The target is an NfeD-like C-terminal domain-containing protein from Sulfobacillus.

Target sequence: MSYRPSIDRLTGQSGTVIDTVPGERRGTGVVRVSGELWTAETDWPEALLPQTPVLVVGRSGLRLSVLPERGGSNEAN

Starting minibinder, 75 residues: SSWTKETIRKKYPDDELPDMAKAIKVEIKRRGASPREYLQVIRNRVRKYLGPDGDDEEIRVLVEILKELLAALEA

Computed backbone of the complex, before any changes:
């Protein structure tokens, strides 16, 4: 296992929102992916609320880009 | 290798370490970690980020920077 490559391997993995991720990249929230917390942003039109399942679709440095899995936030907090 | 705060900040883009600090702050809050546990949480996260071959000096300098960034997030 190489250092740094662990964050590169996060793309394609599923995770869960921990702190709200503002929509339209208006700011950042936090997600849990692979047992760790990461700062995250999203292009999704709506904010991603805690407990929302997400897919990691990219990264910029240590900030993950995520999208909601299964079509959006459809579960209550 | 010889790491300083300046060389570490050059290695990481401007927003990379602040992003890590934000994630650590949320982890500290969710764990209910006491102030004396902050150093442990930070160090563990840096070690996971750098992996098993992480340089002890790089770890130490990163921890110092992250402590500063966490303090700034309180402001």
């Amino acid at each position: 296992m190489s250092y740094r490559p662990s964050i590169d391997r996060l793309t394609g993995q599923s995770g869960t929102v921990i702190d709200t991720v503002p929509g339209e990249r208006r700011g950042t929230g936090v997600v849990r992916v692979s047992g760790e917390l990461w700062t995250a942003e999203t292009d999704w039109p709506e904010a991603l609320l805690p407990q929302t399942p997400v897919l990691v679709v990219g990264r910029s440095g240590l900030r993950l880009s995520v999208l909601p899995e299964r079509g959006g936030s459809n579960e209550a907090n | 290798s010889s790491w300083t705060k300046e060389t570490i900040r050059k290695k990481y883009p401007d927003d990379e370490l602040p992003d890590m600090a934000k994630a650590i702050k949320v982890e500290i809050k969710r764990r209910g970690a006491s102030p004396r546990e902050y150093l442990q949480v930070i160090r563990n996260r840096v070690r996971k980020y750098l992996g098993p071959d992480g340089d002890d000096e790089e770890i130490r300098v990163l921890v110092e920077i992250l402590k500063e960034l966490l303090a700034a997030l309180e402001a």

Nothing here is measured; every structure and outcome is a computed prediction.

Does K22L/A23P leave the starting binder's predicted binding unchanged?

Result: No, predicted binding goes up, and this mutant becomes the running best. The starting design has no reliable position on the target, but now the binder's second helix settles against it. Binder L22 rests on target T28 and V30, and binder P23 on target L37, W38 and T39. Nonpolar side chains plausibly suit this largely nonpolar patch, though neither replacement is tested alone.

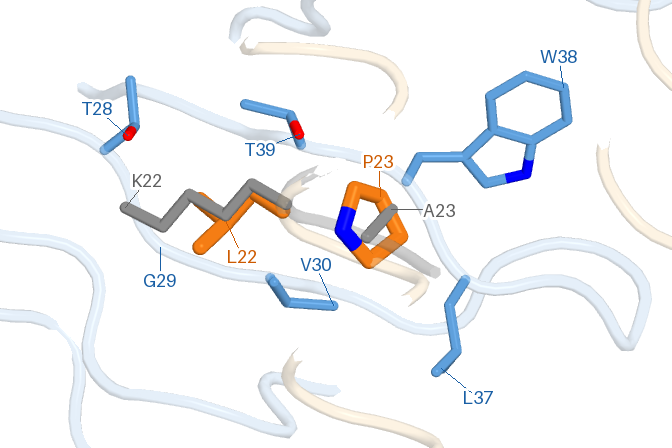
K22L/A23P, with old side chains in gray, new ones in orange, and target T28 to V30 and L37 to T39 in blue. Dashes in these pictures mark polar contacts in a single prediction; the text counts only contacts that most of the models share.

Would the E27L/R45W mutant be expected to bind more weakly than the running best, or more strongly?

Result: Much more weakly, most likely, so it is set aside. Binder E27 only grazes target L37, but binder R45, in the third helix, forms a salt bridge with target E36 and a hydrogen bond to the backbone of target L37. Tryptophan cannot reproduce that pairing, which may be why no convincing complex forms.

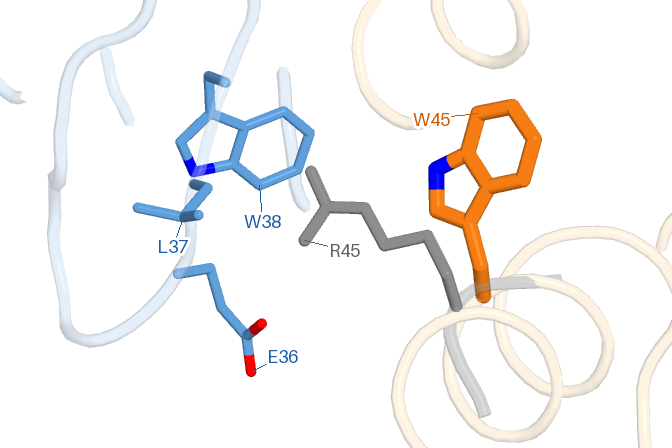
R45W laid onto the earlier pose, beside target E36, L37 and W38.

Is D19S/R45K predicted to be worse at binding than the running best?

Result: Yes, worse, and neither replacement is kept. Binder D19, in the second helix, makes a backbone hydrogen bond to target T39 and a salt bridge with target R63. Serine gives up the charge, while lysine at binder position 45 stays positive but lacks arginine's spread of hydrogen-bond donors. Either loss could explain the mutant's uncertain placement.

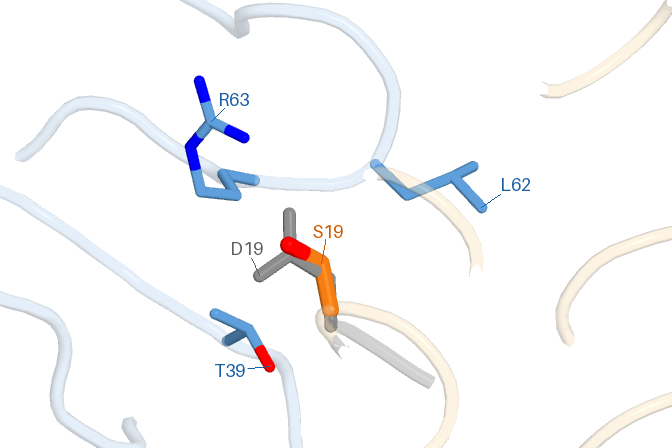
D19S with target T39, L62 and R63.

Going by the predictions, can I order R30Y/K48H/Y49W without worrying about losing binding?

Result: No, predicted binding drops sharply, and the running best stands. Beforehand, binder R30 lies against target I18, binder K48 pairs with the charge of target E36, and binder Y49 rests on target L62. Afterward, no dependable pose emerges. Tryptophan may be too bulky at position 49, but the three effects cannot be separated.

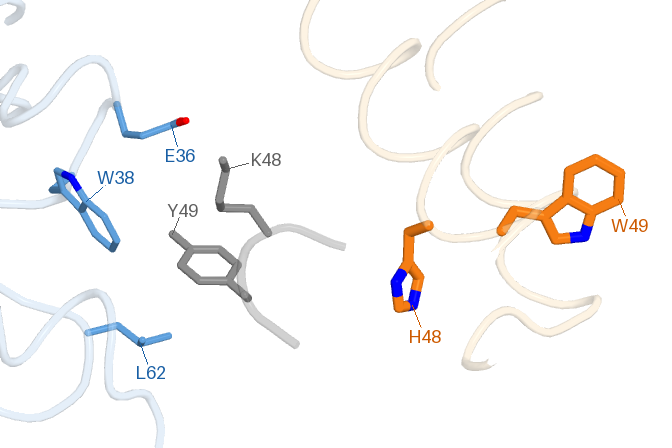
K48H/Y49W laid onto the earlier pose, with target E36, W38 and L62.

Before I put K29R/Q40R on the order sheet, does it hurt predicted binding?

Result: No, it is predicted to help, and both replacements carry forward. Binder K29, in the second helix, has no lasting contact, whereas R29 reaches target D19 to form a salt bridge. That is the likelier source of the gain, since binder position 40 has no steady partner in either form. The gain comes even though binder E16 loses its bridge to target R4 and binder R30 now sits near the similarly positive target R32.

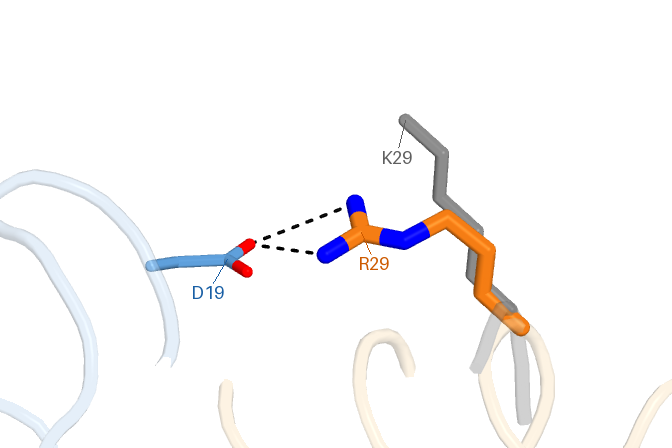
K29R with target D19.

Does D19N/R29T/K48R undermine what the running best is modelled to do well?

Result: Yes, severely, and it is dropped. All three original binder residues form salt bridges: D19 with target R63, R29 with target D19, and K48 with target E36. Asparagine and threonine remove two of these charges, a plausible reason the mutant finds no clear place on the target.

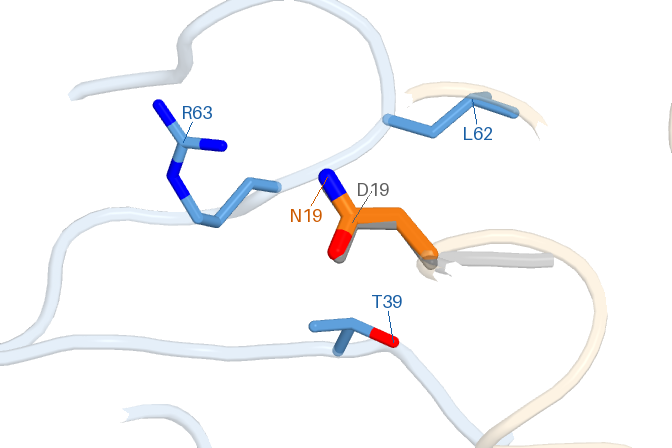
Binder replacement D19N with target T39, L62 and R63.

Does L22V/R30I leave predicted binding unchanged?

Result: No, predicted binding falls a long way, so the running best stays. Binder L22 leans on target V30 and binder R30 on target I18, but the mutant cannot be placed reliably. Shorter valine may not reach its partner, and both new side chains branch near the backbone, which helices tend to disfavor. Removing the positive charge near target R32 does not rescue the pair.

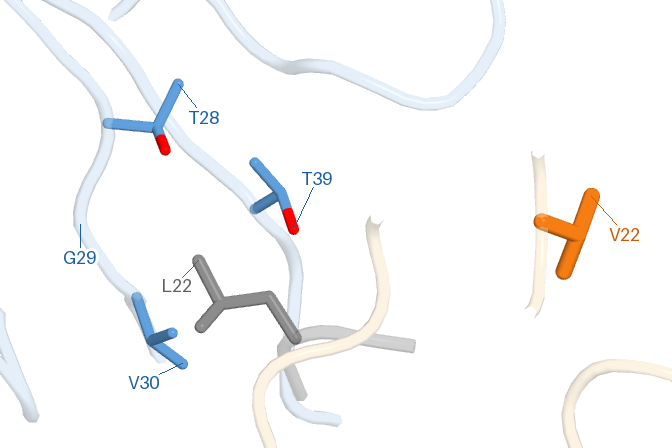
L22V laid onto the earlier pose, with target T28, G29, V30 and T39.

Would S2P/L22A/E27A be expected to bind more weakly than the running best, or more strongly?

Result: More weakly, most likely, and it is not kept. Binder A22 lacks leucine's contact with target V30, and the pose shifts: binder position 27 grazes target L55 instead of L37, and binder V26 leaves target D19. Binder position 2 has no steady contact either way. Together with the valine mutant, this suggests that position 22 needs leucine's reach.

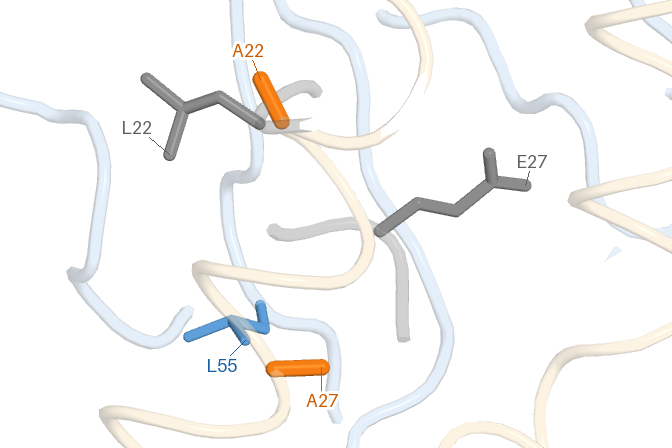
L22A/E27A with target L55, the old binder laid onto the new pose.

Is R30W/Y49Q predicted to be worse at binding than the running best?

Result: Yes, far worse, and it is discarded. The contacts of binder R30 with target I18 and binder Y49 with target L62 give way to an ill-defined complex. Glutamine lacks the ring that suits a leucine neighbor, and tryptophan may fit poorly at position 30. Either could be responsible.

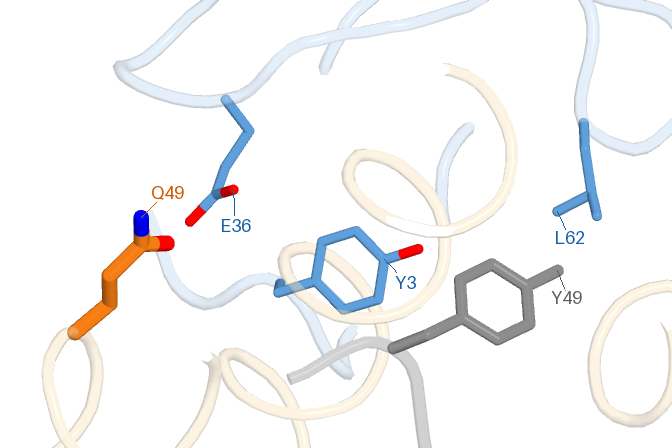
Y49Q laid onto the earlier pose, with target Y3, E36 and L62.

Going by the predictions, can I order D14E/E16D/K48F without worrying about losing binding?

Result: Yes, binding is predicted to improve greatly, and this becomes the running best. Binder F48 trades lysine's salt bridge for packing against target R4, E36 and W38, plus a backbone hydrogen bond to target R4. Where binder E16 lies on target L62, D16 rests against target Y3 and hydrogen-bonds to it. Binder position 14 still has no steady partner.

Elsewhere, binder K11 and Y12 gain contact with target M1, and Y12 also with target Y3. The gain probably reflects this broader hold on the target's N-terminal segment, though no single replacement can be credited.

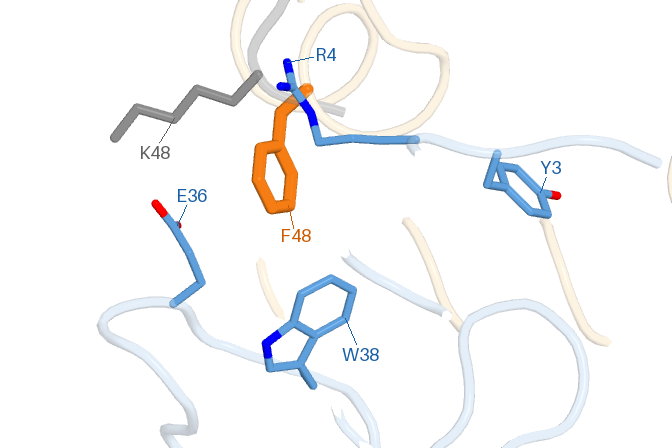
K48F with target Y3, R4, E36 and W38.

Before I put V26A/E27Q/R30E on the order sheet, does it hurt predicted binding?

Result: No, predicted binding improves, and all three replacements are kept. Binder E30 gives up arginine's contact with target I18 but turns a like-charge encounter with target R32 into a salt bridge. Binder A26 keeps target V30 while losing target L37, which binder position 27 still only brushes. The charge reversal is the most plausible cause, although it is not isolated.

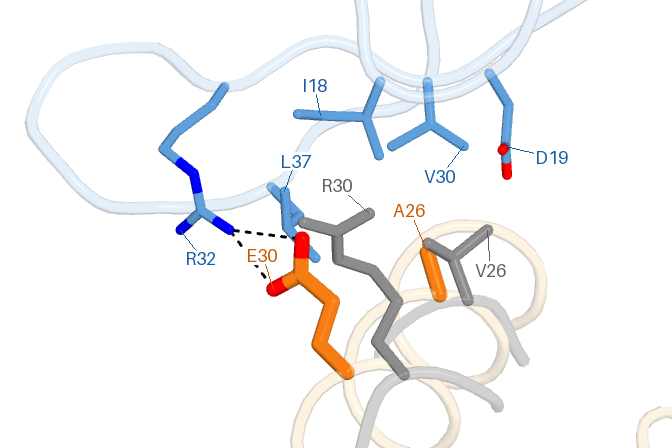
V26A/R30E with target I18, D19, V30, R32 and L37.

Does Y12F/A72E undermine what the running best is modelled to do well?

Result: Yes, badly, so it is set aside. Binder Y12, in a loop, lies against target M1 and Y3, while binder A72, in the fourth helix, has no lasting target contact. Phenylalanine keeps the ring and removes only a hydroxyl, so the contacts do not explain why a reliable pose disappears.

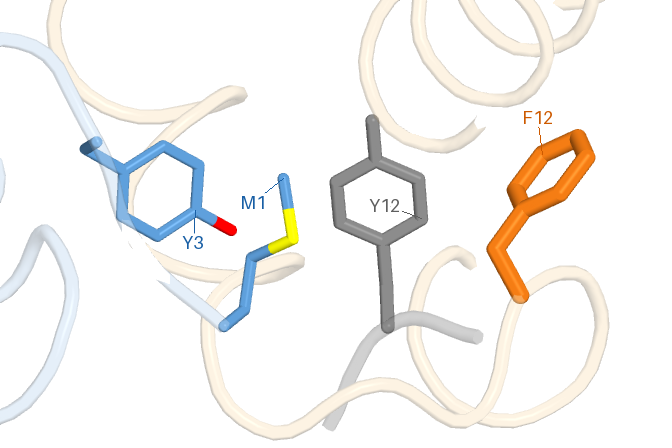
Y12F laid onto the earlier pose, with target M1 and Y3.

Does R45N/L50A/I59V leave predicted binding unchanged?

Result: No, predicted binding goes down steeply, and the running best holds. Short, neutral asparagine is unlikely to preserve the links from binder R45 to target E36 and L37. Alanine also removes most of the side chain that binder L50 sets against target Y3. Binder I59 has no steady target partner, so the other two replacements more readily explain the unsettled pose.

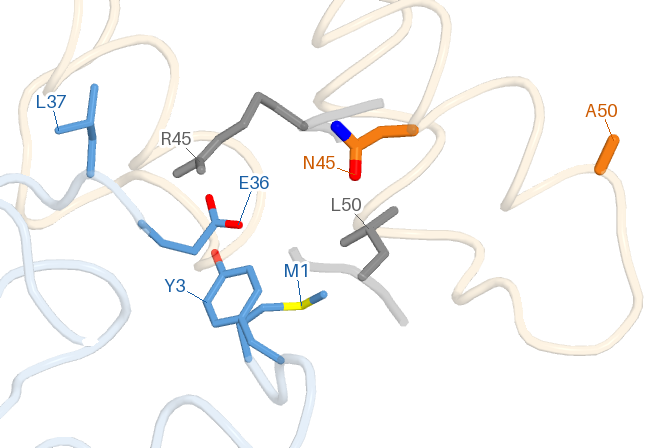
R45N/L50A laid onto the earlier pose, with target M1, Y3, E36 and L37.

Would I42T/L50A/V61A be expected to bind more weakly than the running best, or more strongly?

Result: Far more weakly, most likely, and it is dropped. Binder L50, a partner of target Y3, is again shortened, and again no trustworthy complex forms. Binder I42 and V61 make no lasting target contact, but smaller or more polar residues there could loosen the binder's own fold.

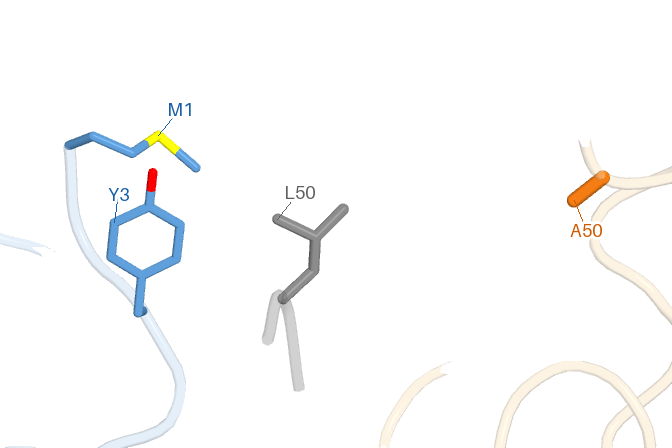
L50A laid onto the earlier pose, with target M1 and Y3.

Is Y12F/D15E predicted to be worse at binding than the running best?

Result: Yes, much worse, and neither replacement is kept. Binder D15 forms a salt bridge with target R63; glutamate retains the charge but may misplace it. Both mutants containing Y12F lack a dependable pose, which hints that this hydroxyl matters in the binder loop beside target M1 and Y3, though each carries a second replacement.

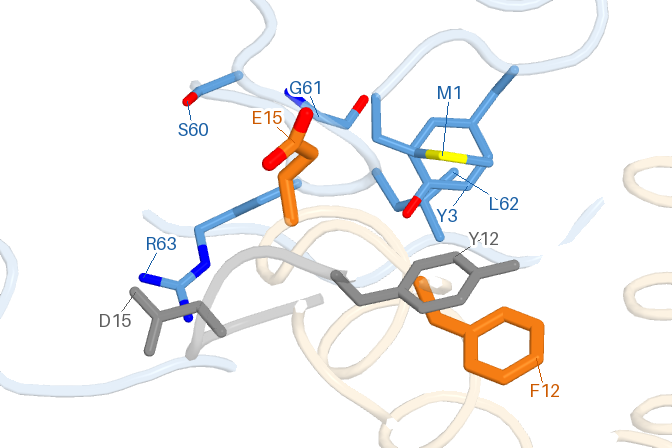
Y12F/D15E laid onto the earlier pose, with target M1, Y3 and S60 to R63.

Going by the predictions, can I order P13G/R31A/I65V without worrying about losing binding?

Result: No, a large drop is predicted, and the running best stays. Binder P13 only skims target M1, and binder R31 and I65 have no steady target partners, so contacts do little to explain the uncertain placement. Glycine might loosen the loop that carries binder Y12.

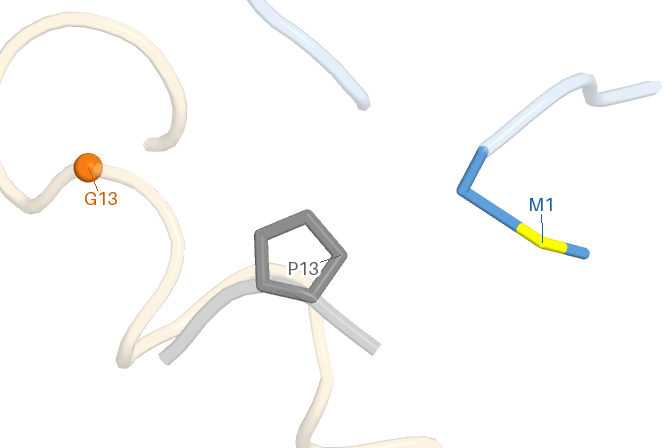
P13G laid onto the earlier pose, with target M1.

The best design overall is D14E/E16D/K22L/A23P/V26A/E27Q/K29R/R30E/Q40R/K48F. It is predicted to bind far better than the start, with a confidently modelled interface.

Final sequence: SSWTKETIRKKYPEDDLPDMALPIKAQIRERGASPREYLRVIRNRVRFYLGPDGDDEEIRVLVEILKELLAALEA

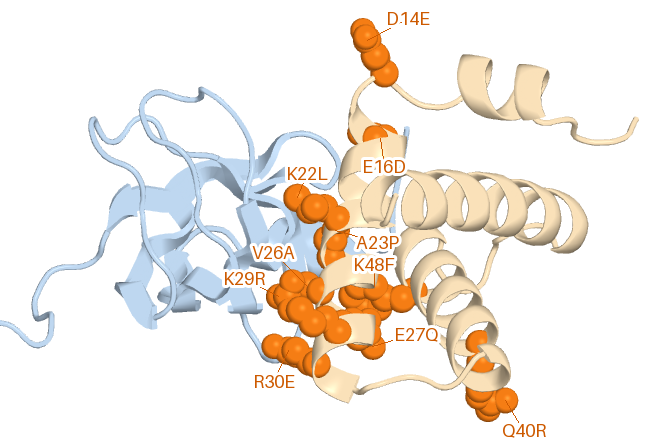
The final complex, with the target in pale blue, the binder in pale orange, and side chains that differ from the start as orange spheres.

What does this target want from a binder?

The predictions favor a nonpolar center on the binder's second helix: L22 against target T28 to V30, P23 against target L37 to T39, and A26 on target V30. Around it they favor complementary charges, with binder D15 and D19 facing target R63, binder R29 facing target D19, binder E30 facing target R32, and binder R45 facing target E36.

They also favor enclosing the target's N-terminal segment. Binder K11 and Y12 meet target M1, while binder Y12, M20, L50 and the hydrogen-bonding D16 gather around target Y3. Aromatic rings suit binder position 48, against target R4, E36 and W38, and position 49, against target L62.

The predictions argue against shortening binder L22 or L50, neutralizing binder D19, replacing binder Y12, R45 or Y49, or putting a bulky uncharged residue at binder position 30. Even conservative replacements and those outside the interface deserve caution. Because every mutant combines replacements, each of these preferences remains an inference.